# Shaping a Minibinder for Dynein Light Chain

Dynein light chain is a small subunit of the dynein motor complex. The site used here consisted of a β-sheet, its adjoining loops and a helix bearing several charged side chains.

Target sequence: MDTKDAPTSGTPSDVGVTTATPPKATIKNVDMSEEMQQESIEIAIKAMEQFQIEKDIAAHCKREFDKKYGPTWHVVVGKNFGSYVTHETKHFIYFYVGPLALLIWKS

Starting binder, 72 residues: EEEEEEVEAEEEDLLIEVFLRNGDRVAALISKGTRVRLRFSNGYLIIFMKSPTNRITIFTVSNVKRVRILPV

Predicted structure:
Amino acid sequence: MDTKDAPTSGTPSDVGVTTATPPKATIKNVDMSEEMQQESIEIAIKAMEQFQIEKDIAAHCKREFDKKYGPTWHVVVGKNFGSYVTHETKHFIYFYVGPLALLIWKS
Amino acid sequence: EEEEEEVEAEEEDLLIEVFLRNGDRVAALISKGTRVRLRFSNGYLIIFMKSPTNRITIFTVSNVKRVRILPV
């Protein structure tokens, strides 16, 4: 069933896509448990499914993190920003989902 | 032609929206209690954030058209 090369036949296949392919997540910098890393990615993907505007995505992510892990989380979402962490933080992740960059950290 | 602004998200969370000249946006949702300083010069925006526990996070945005800051 797995036809990774189906695309070559001018098919609908990219495909073989009998299933949706989730957007690619790429972690750029992190200081956070693996559980929280995975949760960050999942929450971001869900936010991007529901919202298209960066502020709404950021608000959703912040709300979910505050709810699950307690206040006080901060979120930055956008396509073109640089990030530097100049102080030790134990709850920090900077990652991409597709073209969108997200920075999530707890103060 | 530089600007500097300091804002504290004291009682409410803070939304900072940065609008880029190419039409892209960056949005920051910052918890109350965080001290924020913005420095804007030559189309560059630097945002310094200091938590009550003195953790410092800096992010930068280039090609900035304008910034909007709202309590939320």

All structures and binding effects described here were computed, not observed.

The binder's third strand formed backbone hydrogen bonds with target Val75 and Val77, and its sixth strand did so with target Gly82, Tyr84 and Thr86. Each variant was built from and compared with the template, meaning the best design up to that point.

## The paired strands and an adjoining loop

The first variant, N54S with T60H, was predicted to weaken binding greatly. Binder Asn54 had made no lasting contact, while Thr60 had paired with target Gly82 through its backbone. The variant could not be placed reliably on the target, so contacts offered no explanation.

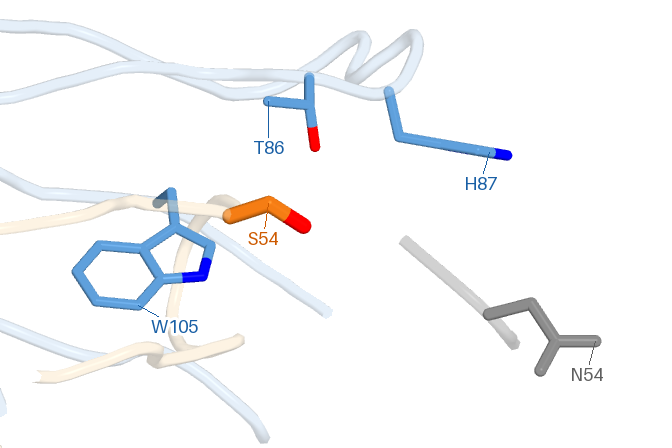
N54S overlaid on the template's pose near target Thr86, His87 and Trp105, with the old side chain gray, the new one orange and target residues blue. Dashes in these pictures mark polar contacts in a single prediction; a bond that most other predictions lack is treated as absent in the text.

Combining S31D and R68N reduced predicted binding. Binder Asp31 formed a salt bridge with target Lys62, but lost the serine's hydrogen bond to the backbone of target Trp73 and lay near negatively charged target Asp66. Those costs may have outweighed any relief from removing binder Arg68's positive charge beside target Lys55.

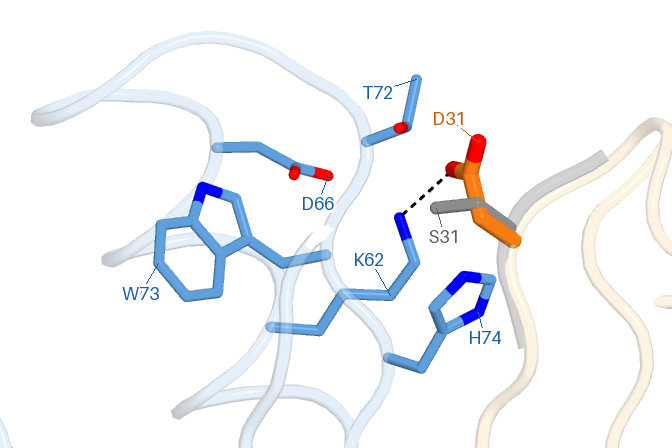
S31D with target Lys62, Asp66, Thr72, Trp73 and His74.

The variant carrying A28D and T60V came out far behind in the prediction, with no dependable bound structure. Binder Ala28 had rested against target Val76, a nonpolar neighbor probably ill suited to a carboxylate. Valine could in principle have kept the backbone pairing of binder position 60.

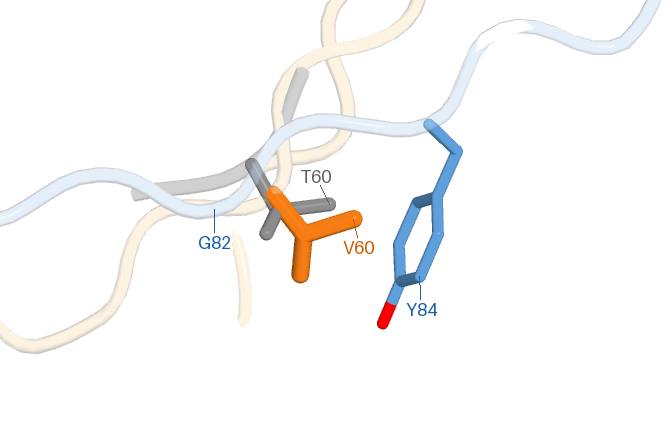
T60V overlaid on the template's pose, with target Gly82 and Tyr84.

Together, L29M and T57S were expected to enhance affinity, and this variant became the template. Binder Met29 kept leucine's contacts with target Ala58, Ala59 and Lys62, its flexible chain perhaps fitting the helix more comfortably. Binder Ser57 touched target Val85 instead of Trp105, while binder Phe59 gained contact with both. Elsewhere, binder Arg55 reached target Thr86, binder Ile30 left target Trp105, and binder Arg68 no longer lay near target Lys55. Either change could have driven the gain.

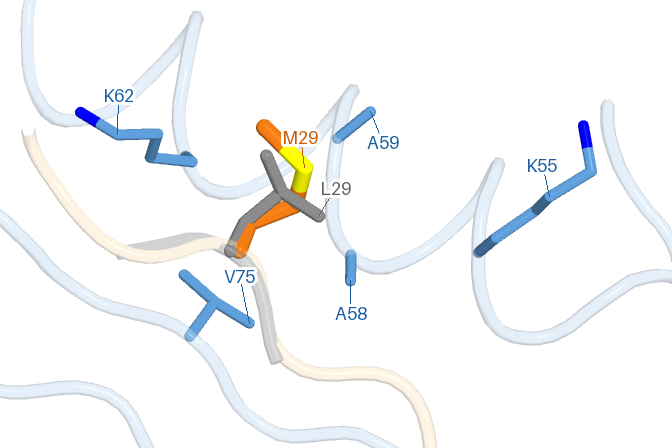
L29M with target Lys55, Ala58, Ala59, Lys62 and Val75.

With S31G and M49Y, predicted binding was sharply reduced, and the binder's placement became uncertain. Binder Ser31 had touched target Thr72, and binder Met49 had lain against target Trp105. Glycine may have loosened the loop, or the rigid tyrosine ring may have crowded the tryptophan.

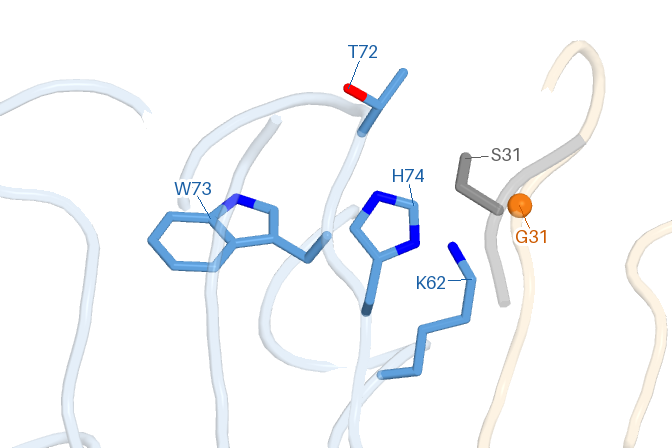
S31G overlaid on the template's pose, with target Lys62, Thr72, Trp73 and His74.

## The third strand and the rim

M29K with S51G was predicted to weaken binding severely and gave no reliable complex. Binder Ser51 had touched target Ser107, a contact glycine might lose. At binder position 29, lysine would bring a positive charge against target Ala58, Ala59 and Lys62, probably a poor match for two methyl groups and another lysine.

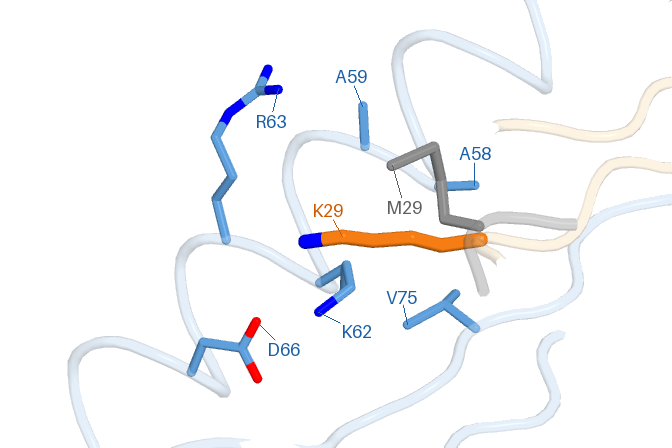
M29K overlaid on the template's pose, with target Ala58, Ala59, Lys62 and Val75.

The pair V26P and A27D fell far behind in the prediction, leaving the binding mode unresolved. Binder Val26 had touched target Phe81, while binder Ala27 had paired with target Val77 and fitted against target Glu54 and Lys55. Proline, which lacks an amide hydrogen, may have distorted the strand, and aspartate may have been repelled by the glutamate.

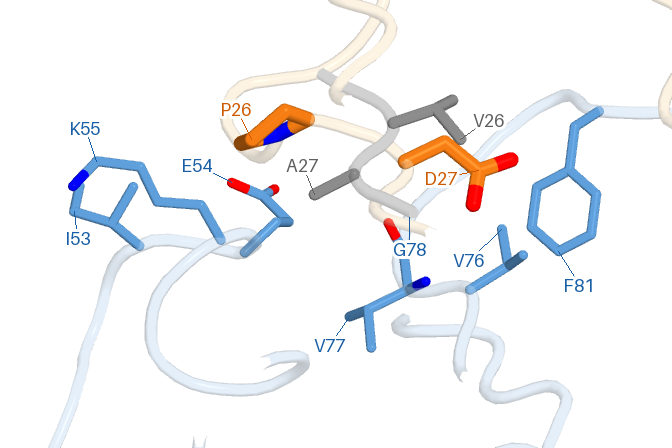
V26P and A27D overlaid on the template's pose, with target Glu54, Lys55, Val77 and Phe81.

D24A and S31N left predicted binding essentially unchanged and were not kept. Binder Asn31 gained a hydrogen bond to target Lys62, but binder Ala24 lost the aspartate's bond to target Asn80, and binder Arg68 again approached target Lys55. These effects may have cancelled.

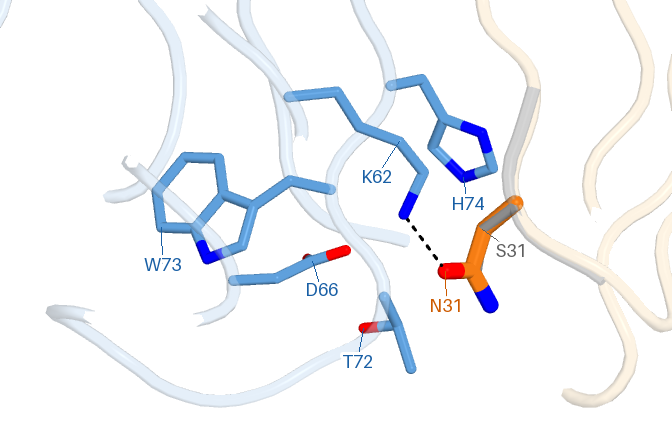
S31N with target Lys62, Asp66, Thr72, Trp73 and His74.

R25K with T60I came out about level in the prediction, so the template stood. Binder Lys25, like the arginine, only grazed the target around Ile53 and Glu54. Binder Ile60 preserved the backbone bond to target Gly82, suggesting that threonine's hydroxyl was dispensable and that A28D had been the more damaging partner of T60V.

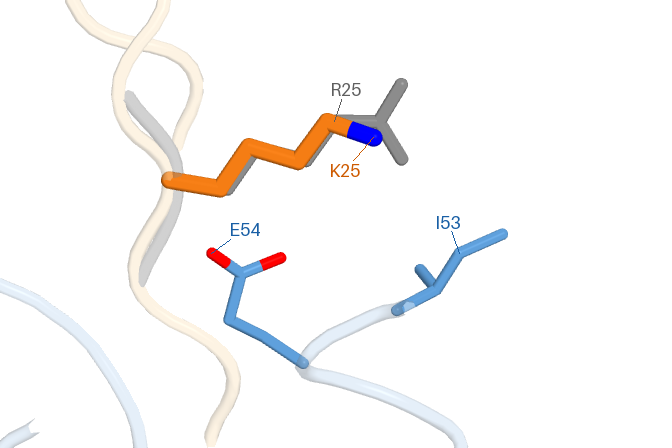
R25K with target Ile53 and Glu54.

Introducing N22F and T53I was expected to reduce affinity substantially. Binder Asn22 and Thr53, both in loops, had merely brushed target Asn80 and Ser107, respectively. Such slight contacts did not explain why the variant lacked a credible bound position, although the polar residues may have supported the shapes of their loops.

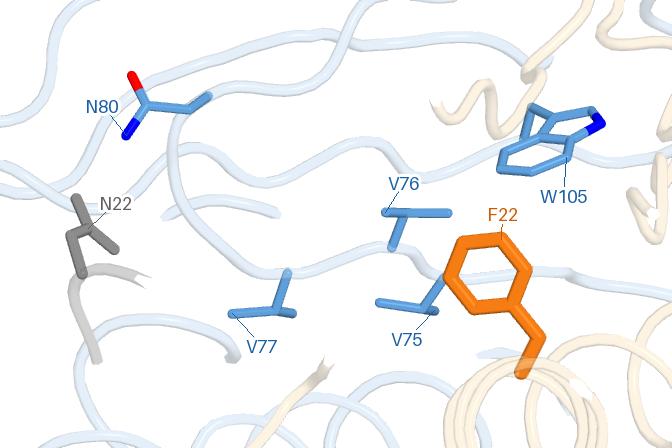
N22F overlaid on the template's pose, with target Val76, Asn80 and Trp105.

## The face of the helix

The M29V and S51L variant came out behind in the prediction. Binder Val29 kept methionine's partners, and binder Leu51 added contact with target His74, while binder Arg68 moved near target Lys55. The shorter, branched valine may have fitted the helix less well, but its effect was not isolated.

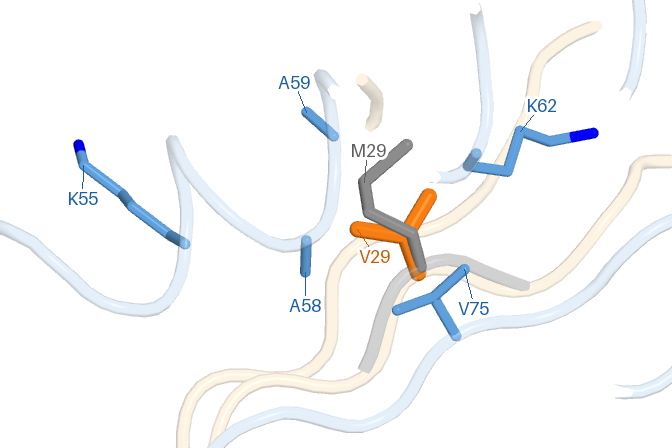
M29V with target Lys55, Ala58, Ala59, Lys62 and Val75.

When D13E accompanied M29K, predicted binding was greatly reduced, and no trustworthy complex emerged. Binder Asp13 had formed a salt bridge with target Lys62, which glutamate could in principle preserve. Lysine at binder position 29, now common to two large losses, was the likelier cause.

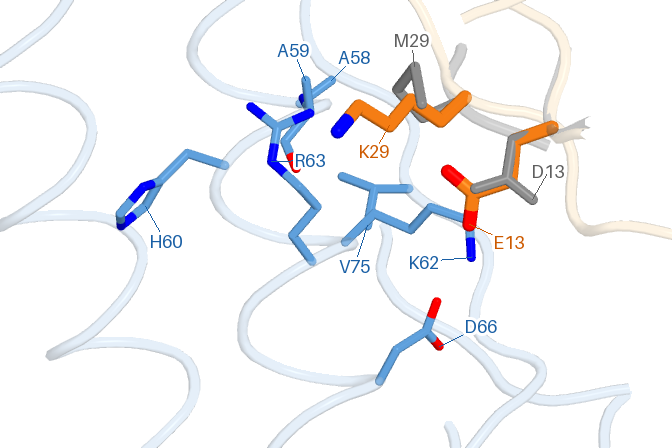
D13E and M29K overlaid on the template's pose, with target Ala58, Ala59, Lys62, Arg63 and Asp66.

D13E paired with R25K was predicted to weaken binding. Binder Glu13 formed salt bridges with target Arg63 as well as Lys62, and remained near target Asp66. Binder Lys25 again made only glancing contact, and binder Arg68 approached target Lys55. Since R25K had been tolerated alongside T60I, suspicion fell on the longer glutamate, although its contacts did not explain the loss.

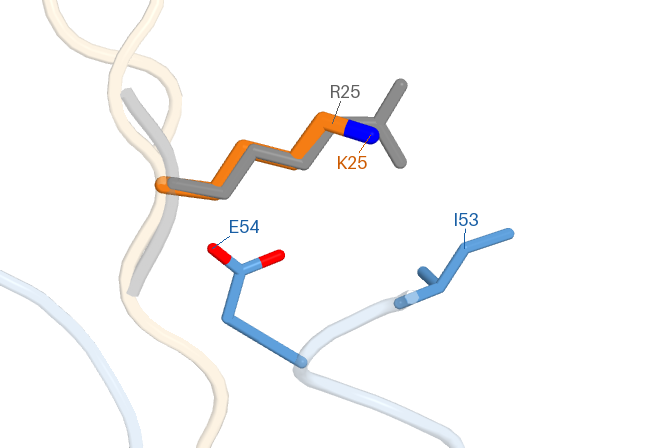
R25K beside target Ile53 and Glu54.

## The face of the sheet

A28W with T60S was expected to reduce affinity markedly, and its position on the target was poorly defined. Binder Ala28 had lightly touched target Val75 and Val76. Because it lay between two residues that paired with the target's backbone, a bulky tryptophan may have forced the strands apart. Serine's lower preference for strands could also have contributed.

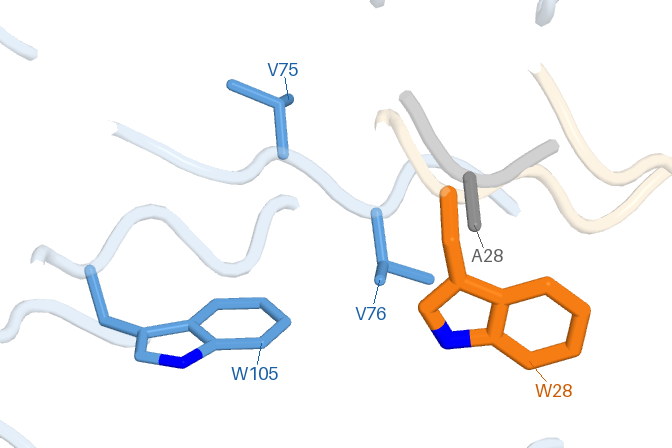
A28W overlaid on the template's pose, with target Val75, Val76 and Trp105.

E8V with F59I was predicted to strengthen binding, and both changes entered the template. Binder Ile59 retained contact with target Val76 and Ser83 but gave up Val85, Leu103 and Trp105. Binder Ser57 now reached that tryptophan, while binder Ile30 left target His74. The smaller, strand-favoring isoleucine may have let the sixth strand settle better. Binder position 8 made no persistent contact before or after, but valine there could have stabilized the first strand.

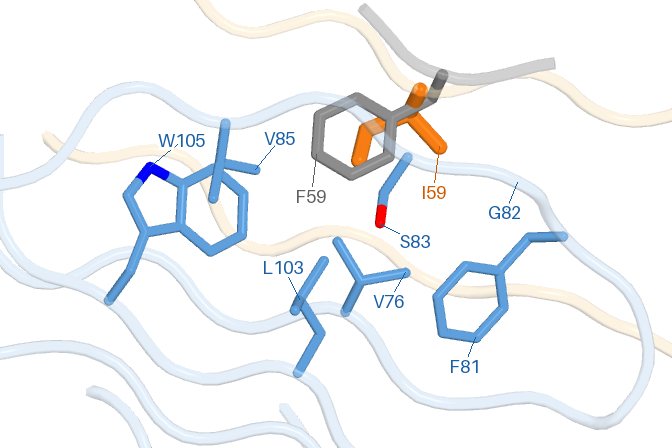
F59I with target Val76, Ser83, Val85, Leu103 and Trp105.

For V26Y with A28M, predicted binding was reduced. Binder Tyr26 added hydrogen bonds to the backbone of target Asn80 and Phe81, binder Met28 pressed against target Val76, and binder Ile58 against target Tyr84. However, binder Ser57 lost its bond to the backbone of target Thr86. Extra bulk on the third strand may therefore have disturbed the sixth.

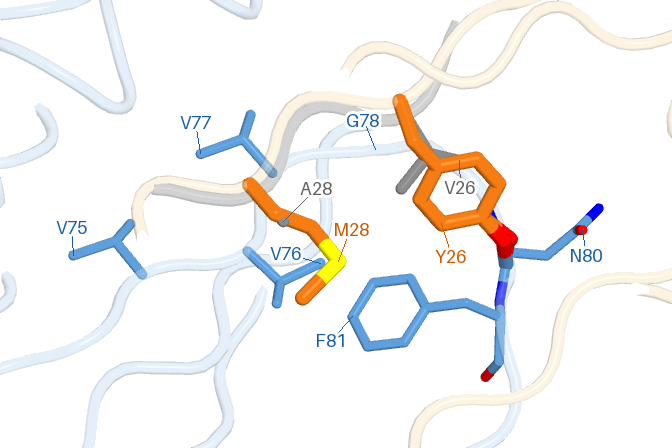
V26Y and A28M with target Val76, Gly78, Asn80 and Phe81.

M29L and I59F, which restored two starting residues, came out behind in the prediction. Binder Leu29 had the same partners as methionine, and Phe59 regained its broad reach across the sheet. Some contacts returned elsewhere, but binder Arg55 and Ser57 each lost an interaction with target Thr86. The result supported keeping binder Met29 and Ile59 together, without separating their contributions.

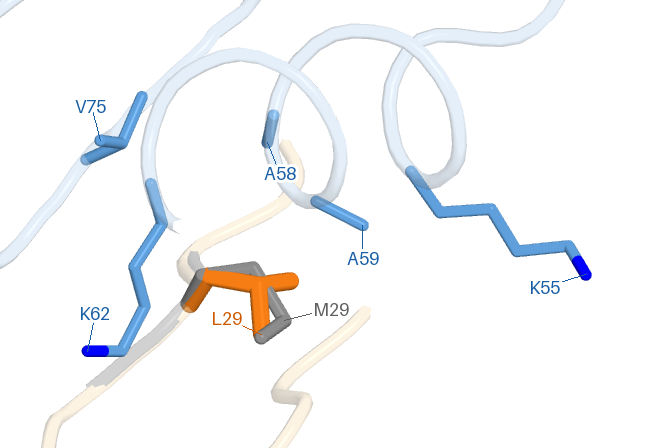
M29L with target Lys55, Ala58, Ala59, Lys62 and Val75.

## The whole interface

The best design carried E8V, L29M, T57S and F59I. It came out far ahead of the starting binder in the prediction, with a confidently modelled interface.

Final sequence: EEEEEEVVAEEEDLLIEVFLRNGDRVAAMISKGTRVRLRFSNGYLIIFMKSPTNRISIITVSNVKRVRILPV

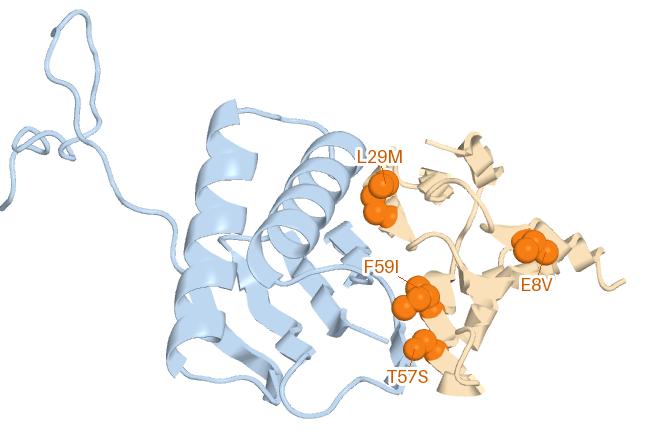
The final complex, with the target pale blue, the binder pale orange and side chains that differ from the start as orange spheres.

The predictions favored backbone pairing along two target strands: binder Ala27 and Met29 with target Val77 and Val75, and binder Ile56, Ile58 and Thr60 with target Thr86, Tyr84 and Gly82. On that framework they favored a flexible, nonpolar methionine at binder position 29 against the helix, a compact isoleucine at 59 against target Val76, and a small serine at 57 that hydrogen-bonded to target Thr86 and Trp105. Alanines at binder positions 27 and 28, aspartate at 13 beside target Lys62, and a neutral polar residue at 31 completed the preferred surface.

Because changes came in pairs, these preferences remained inferences. The predictions disfavored variants with charge at binder positions 27 to 29 or 31, bulk at 28, proline in the third strand, or large nonpolar residues at loop positions 22 and 53. Added contacts often accompanied weaker predicted binding, so the fit of the paired strands appeared to matter more than the reach of any one side chain.